Side-chain requirements of a minibinder against the UPF0102 protein KHX55_00645

The starting design is a helical minibinder of 81 residues that rests on an aromatic surface of KHX55_00645, a UPF0102 protein from Pseudomonadota. All structures here are modelled, and all effects on binding are computed estimates, untested by experiment.

Target sequence: MNNYHAGHFAEKIARWFLFFKGYRLIAQNYITGRGTNAGEVDLIVCRGKTLVFVEVKKRSSPERAAYAVLPAQQRRIRRAAEVFLAKHPQFKDYNIRFDAFLVCFPCRFLHLISVF

Starting design: SYIDRQKEIMKEMAEVDHPGFKGIKKVVKDALKRLEKIESEEKKKEFAKNFKEFIDLLGEGQIDKAYKEFIKKLNKLAPKQ

Computed backbone of the complex, before any changes:
């Protein structure tokens, strides 16, 4: 049971499926800043010249892209992206994209591209 | 290499303790055993391609098709001895 912390397992599934879609893992559980200005994102991956910030969500059923990442979470993810890009200038010419990866146990995974 | 990273992911899949992954776990454990017996680099590349197709079909929700096609290809590529 302890090996099955729900958030950790969903992120593991996302890493697996993104790898098979050709993405490379750049960072996971990236957290930056303090207090109300803190940024966070579950996965940072890249493919070609596109750097992607991915939020992993566990859901009981699939949802449309508009409901995948709430505005407050979007702001935290964009903050993480700002800090990450400032610290990693090698990505400054990359296309930036924000995705969601939905895990609906036991059998549905949905990669929602460019959801914000 | 890609094949080495794929094998690492397969080992993670084989260790999952989740009821919804029992079928995947069983297939992956068997596939890893057979992969260890493959010596040809050409056959290793074909295995990697077949496993990627298996994962793609699972992600699309085509569960029965994923298992059928992968097991068929696995038996052809590395039969049980």
């Amino acid at each position: 049971m302890n090996n099955y912390h729900a958030g950790h397992f969903a992120e593991k599934i996302a890493r697996w499926f993104l790898f098979f879609k050709g993405y490379r893992l750049i960072a996971q559980n990236y957290i930056t800043g303090r207090g109300t200005n803190a940024g966070e994102v579950d996965l940072i991956v890249c493919r070609g010249k596109t750097l992607v910030f991915v939020e992993v969500k566990k859901r009981s059923s699939p949802e449309r892209a508009a409901y995948a990442v709430l505005p407050a979470q979007q702001r935290r993810i964009r903050r993480a992206a700002e800090v990450f890009l400032a610290k990693h200038p090698q990505f400054k010419d990359y296309n930036i994209r924000f995705d969601a990866f939905l895990v609906c146990f036991p059998c549905r995974f949905l990669h929602l591209i460019s959801v914000f | 290499s890609y094949i080495d990273r794929q094998k690492e992911i397969m080992k993670e899949m084989a260790e999952v303790d989740h009821p919804g992954f029992k079928g995947i776990k069983k297939v992956v454990k068997d596939a890893l055993k057979r992969l260890e017996k493959i010596e040809s680099e050409e056959k290793k590349k074909e295995f990697a391609k077949n496993f990627k197709e298996f994962i793609d079909l699972l992600g699309e929700g085509q569960i029965d098709k994923a298992y059928k096609e992968f097991i068929k290809k696995l038996n052809k590529l590395a039969p049980k001895q």

The binder's first helix lies along a target helix, placing Y2 and R5 against target F19, Q6 against target F20, and E12 and M13 against target W16, to which E12 also hydrogen bonds. Binder I9 touches all three rings. In the following loop, binder V16, H18 and F21 gather around target F9. From the third helix, binder F51, K52 and I55 meet target F20, with I55 also reaching target F17. Each design derives from the best so far, called the template, which is initially this sequence.

Due to Y2M/H18Y/K52M, the modelled interaction is undermined, and the template is unchanged. Both methionines keep their predecessors' partners, while binder Y18 adds contacts with target F105 and P106, including a hydrogen bond to the P106 backbone. Further contacts appear with target K21 and F109. These gains do not explain the decline, which cannot be assigned to one replacement.

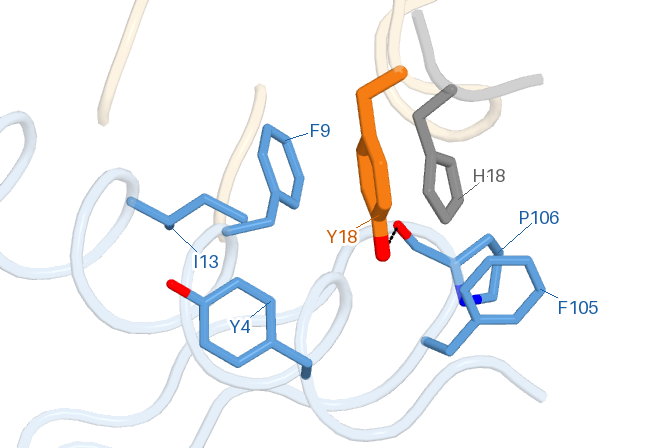
H18Y near target F9, F105 and P106, with the old side chain in gray, the new one in orange and target residues in blue. Here and below, any dashes link polar atoms that lie close in one sampled model; only those that persist from model to model count as bonds in the text.

Under Q6M/I9E, the interface is predicted to become weaker. Binder M6 touches target F19 as well as F20. Binder E9 forms a salt bridge with target R15 and a hydrogen bond with W16, but loses isoleucine's contact with F20. A carboxylate among aromatic rings may cost more in lost hydration than these bonds repay, although Q6M could also contribute.

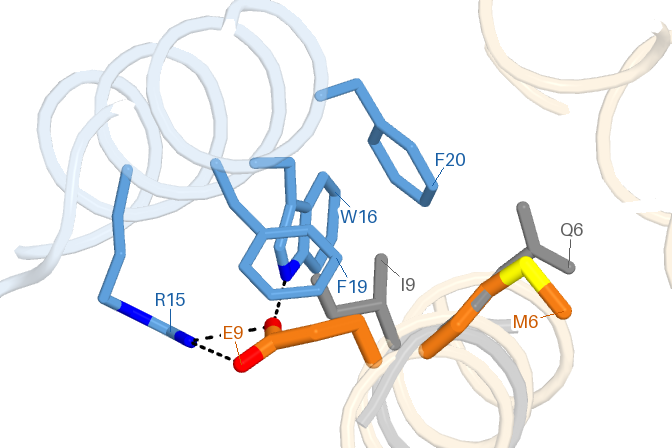
Q6M and I9E with target R15, W16, F19 and F20.

Where D17K is made, predicted affinity is roughly preserved, and the template stands. Neither aspartate nor lysine holds a lasting contact with the target, which suggests that the sign of the charge matters little at this loop position.

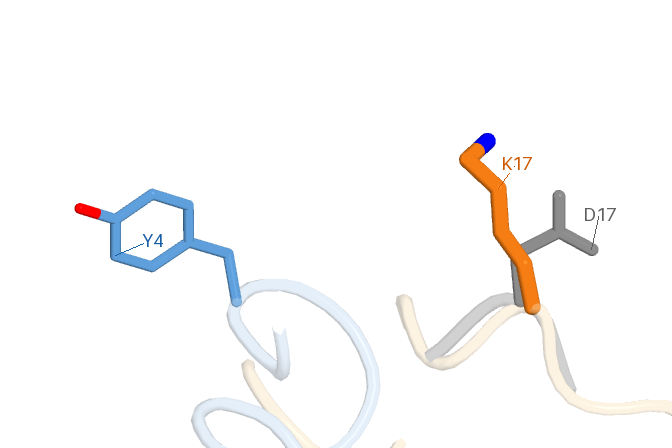
D17K with target Y4.

If I9M is made, computed binding goes down. Methionine still meets target W16 and F19 but, like glutamate before it, misses F20. The branched shape of isoleucine appears to bridge these rings in a way that hydrophobicity alone does not ensure.

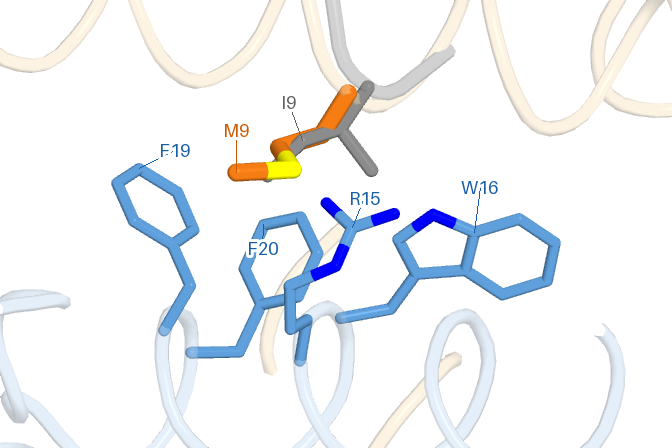
I9M with target R15, W16, F19 and F20.

For V16I/D17Y/G20A, the model expects binding to fall sharply. In the template, binder V16 lies against target F9 and W16, D17 has no regular partner, and G20 grazes target P106. The new design cannot be placed reliably on the target. Added bulk may disturb the loop, but there are no contacts from which to judge.

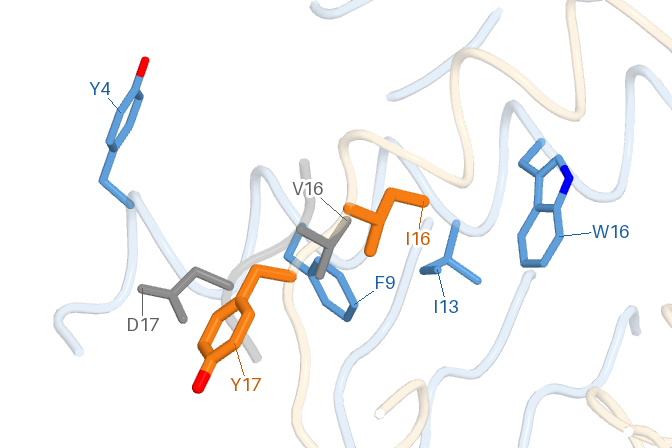
V16I and D17Y with target Y4, F9, I13 and W16.

Due to Y2L, the predicted interaction is weakened. Tyrosine rests against target F19, whereas leucine only brushes it. Binder F21 and L58 gain contacts elsewhere, but these apparently fail to make up for the lost pairing of aromatic rings.

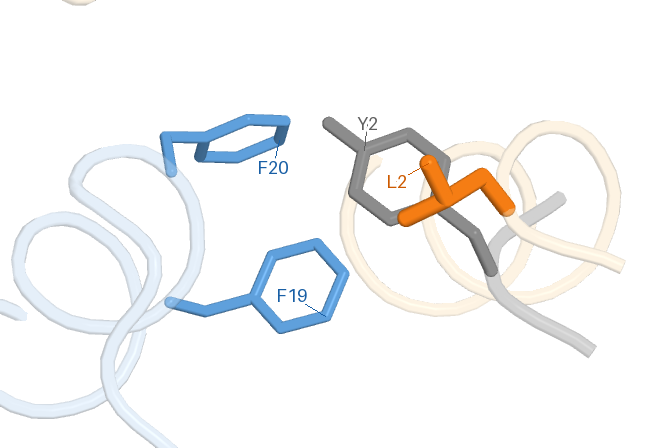
Y2L with target F19 and F20.

Under Y2A, the interface is expected to become weaker. Alanine scarcely reaches target F19, although binder F21 again picks up target F109. Since both a small and a larger aliphatic residue fall short, binder position 2 probably benefits from the reach and flat face of a ring.

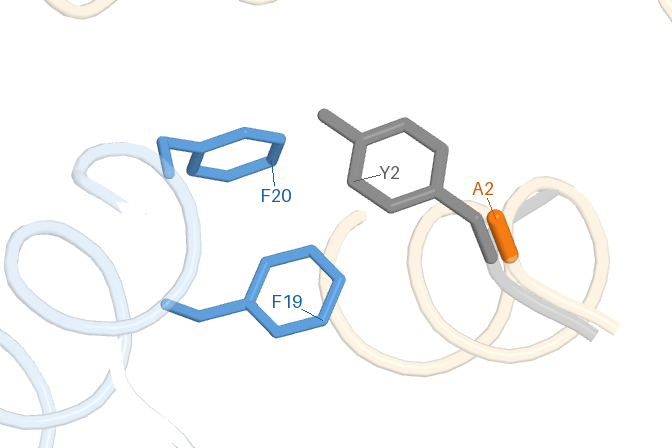
Y2A with target F19 and F20.

Where D17L is made, predicted affinity drops steeply, and no dependable binding arrangement emerges. The aspartate has no steady target contact to lose, so the contacts offer no explanation. Given that lysine is tolerated and the design containing D17Y also fares badly, the loop may need a charged or polar residue here to keep its shape.

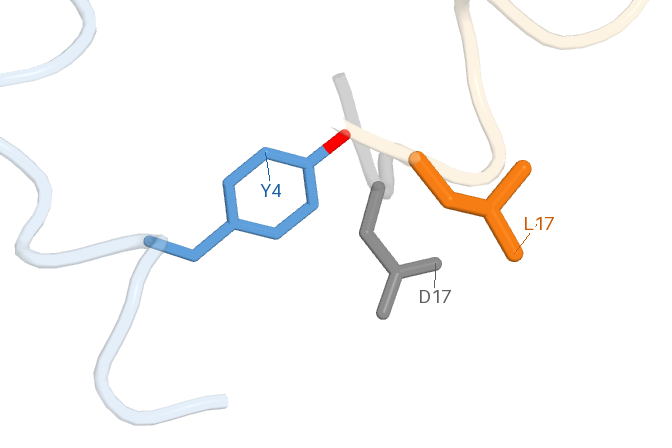
D17L with target Y4, the variant overlaid on the template's pose.

If H18Y/I55M is made, predicted binding goes up, and this design becomes the template. Binder Y18 retains histidine's contact with target F9, adds F105 and hydrogen bonds to the P106 backbone. Binder M55 covers target F17 and F20, as isoleucine does. Nearby, binder F21 exchanges target F9 for W16 and F109, and binder L58 meets target F17. The larger ring plausibly helps by linking the target's helix to its loop, but neither replacement is isolated, and H18Y also occurs in the less favorable Y2M/H18Y/K52M.

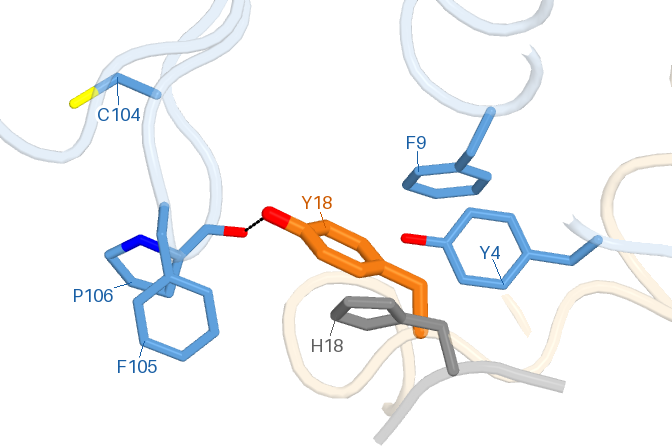
H18Y with target F9, C104, F105 and P106.

For Y18F/L58I, the model expects binding to hold at about the same level, so the template is retained. Phenylalanine keeps target F105 and trades F9 for I13, but without a hydroxyl it loses the hydrogen bond to P106. Binder I58 touches target F109 in addition to F17. Either that bond contributes little or the new packing offsets its loss.

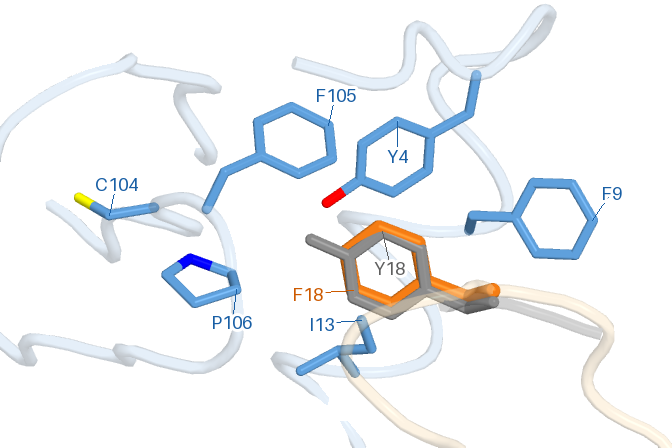
Y18F with target F9, I13, F105 and P106.

Due to G59M, the modelled interaction is reinforced, and the replacement joins H18Y/I55M in the template. Glycine in the binder's third helix makes only glancing contact with target F17 and F109. Methionine settles against both and extends to F101, L110 and H111 on the target's strands. The gain belongs to this replacement alone, probably because a flexible nonpolar chain fills a largely hydrophobic space that glycine leaves empty. Methionine's greater preference for helices may also help.

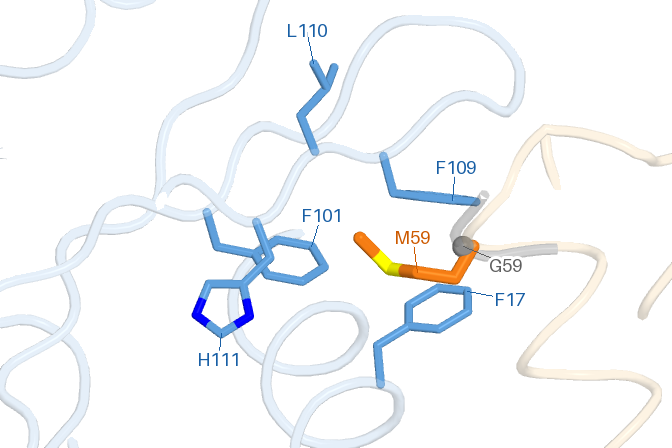
G59M with target F17, F101, F109, L110 and H111.

Under Y2L/M13L/M55L, the interface is predicted to become far weaker. The template residues contact target F19, W16 and the F17 and F20 pair, respectively, whereas the leucine design has no trustworthy placement. Y2L is unfavorable alone in the starting design, but the shares of the other two replacements are unknown.

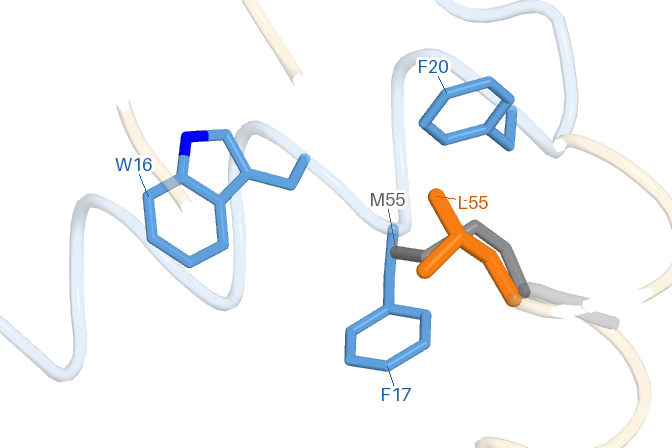
M55L with target W16, F17 and F20, the variant overlaid on the template's pose.

Where G20E is made, computed affinity slips. Glycine lightly touches target P106 and C107. Glutamate presses against P106, while binder Y18 loses both its packing and its hydrogen bond there. A side chain at binder position 20 may therefore crowd the tyrosine away, or restrict a loop conformation that glycine allows.

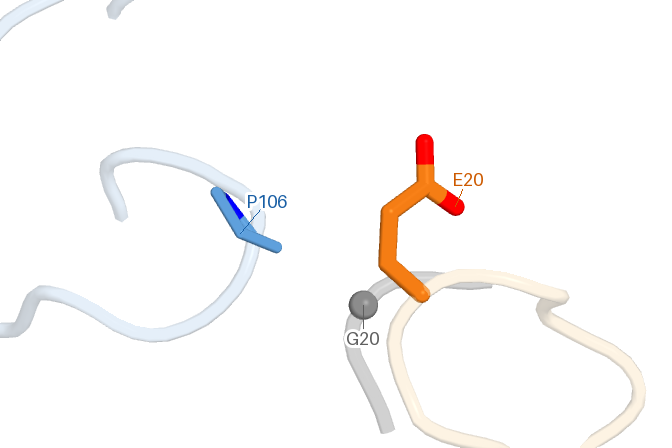
G20E with target P106.

If R5Y/M55N is made, binding is expected to go down. Binder Y5 still meets target F19, and binder N55 still meets target F17 and F20, so the partners alone do not account for the result. A polar amide is plausibly a poorer neighbor for two phenyl rings than methionine is, though R5Y may share responsibility.

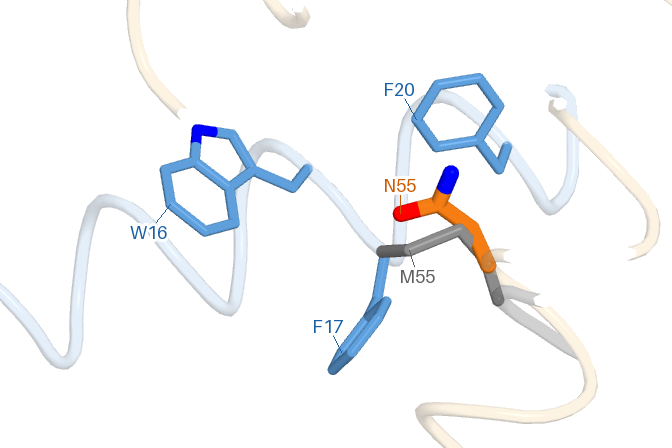
M55N with target W16, F17 and F20.

For R5E/Q6V/F21W, the model expects binding to stay about level, and the template is kept. Binder E5 remains on target F19, and binder V6 touches target F19 as well as F20. Tryptophan preserves phenylalanine's contacts with target I13, W16 and F109, adding F9, C107 and a hydrogen bond to the P106 backbone. The site seems to have room for a larger ring, but the extra contacts bring no clear advantage in this combination.

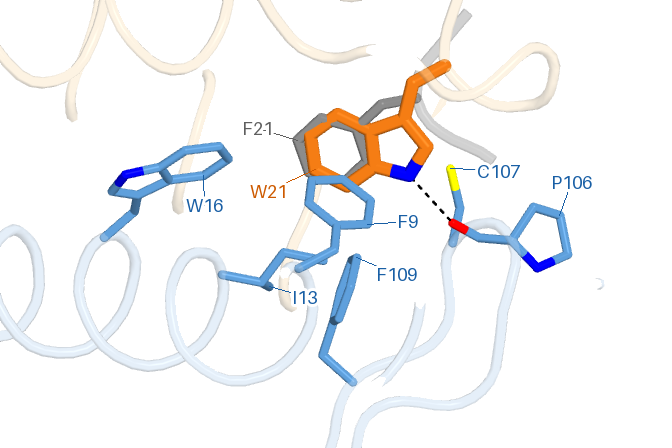
F21W with target F9, I13, W16, P106, C107 and F109.

Due to E12Q/M13F, the predicted interaction is severely undermined, leaving the binder's position uncertain. In the template, both residues lie against target W16, and E12 hydrogen bonds to it while forming a salt bridge with target R15. Glutamine lacks the charge for that bridge, and a rigid phenylalanine may fit poorly where methionine can bend. Either change, or both, could be responsible.

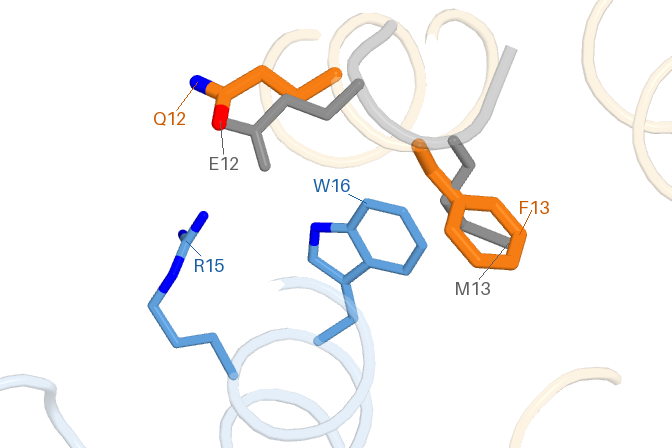
E12Q and M13F with target R15 and W16, the variant overlaid on the template's pose.

Under Q6V/D17K/E39D, the interface is predicted to become stronger, and all three replacements enter the template. Binder V6 keeps glutamine's contact with target F20, binder position 17 still only skims target F9, and position 39 has no steady contact before or after. Elsewhere, binder Y18 gains target V103 and binder M55 gains target W16. Valine may suit the aromatic surface and let the binder settle slightly differently. The cause remains unresolved, however, since D17K alone and Q6V in another combination make little difference on earlier templates.

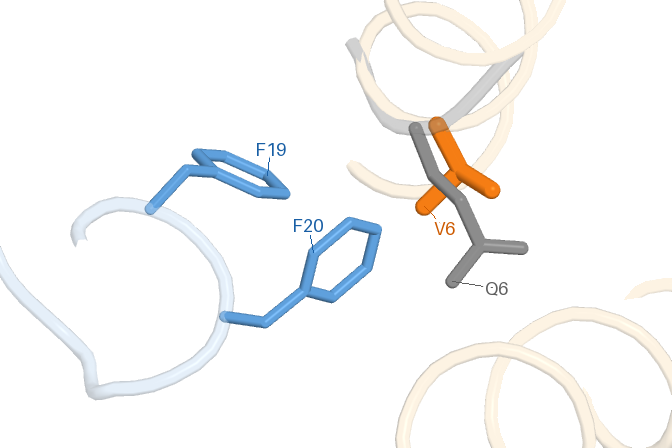
Q6V with target F19 and F20.

Where I9P/E12A is made, predicted affinity falls a long way, and the binder adopts a different pose. Binder position 9 leaves target F19 and F20 for I13, F17 and F109, keeping only W16. Binder A12 lies on target F17, without glutamate's bonds to R15 and W16. Proline probably distorts the first helix while alanine removes its polar anchor, although their effects cannot be separated.

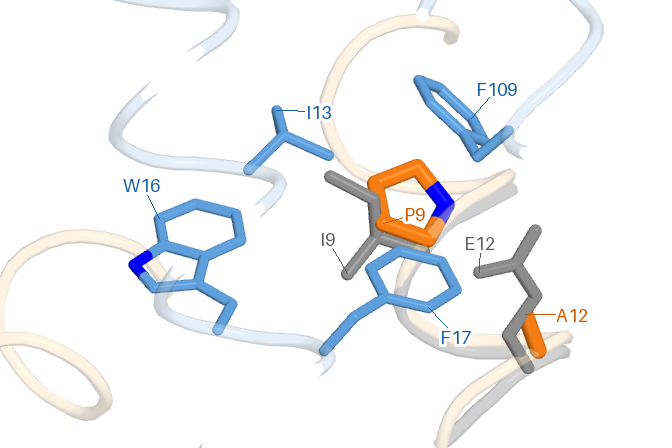
I9P and E12A with target I13, W16, F17 and F109, the template binder overlaid on the new pose.

The best design overall carries Q6V/D17K/H18Y/E39D/I55M/G59M. It is predicted to bind far better than the starting design, and its interface is modelled with confidence.

Final design: SYIDRVKEIMKEMAEVKYPGFKGIKKVVKDALKRLEKIDSEEKKKEFAKNFKEFMDLLMEGQIDKAYKEFIKKLNKLAPKQ

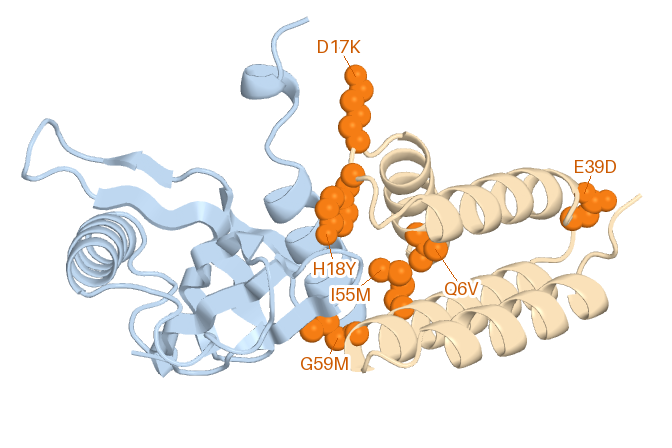
The whole final complex, with the target in pale blue, the binder in pale orange and side chains that differ from the start as orange spheres.

The predictions favor a binder that covers target W16, F17, F19 and F20 with well-fitted nonpolar side chains and extends onto the neighboring strands. On the binder's first helix, this means an aromatic residue at position 2, a branched isoleucine at 9, and the pairing of glutamate at 12 with methionine at 13, which together engage target R15 and W16. Valine is compatible with position 6. On the third helix, methionine at 59 gives the only gain traced to a single replacement, reaching from target F17 to F101 and F109 through H111. Methionine at binder position 55 is favored together with tyrosine at 18, which spans target F9 and the loop around F105 and P106. An aromatic ring at binder position 21 covers target I13, W16 and F109.

The predictions also favor keeping glycine at binder position 20 and a charged residue at 17, although neither makes much contact. They disfavor leucine or alanine at 2, methionine at 9, leucine at 17 and glutamate at 20. With less certainty, because the evidence comes from combined replacements, they argue against charge or proline at 9, a small polar residue at 55, and changes to the binder's E12 and M13 pair. Additional contacts do not by themselves improve predicted binding, particularly when they come at the expense of existing packing on the target's aromatic rings.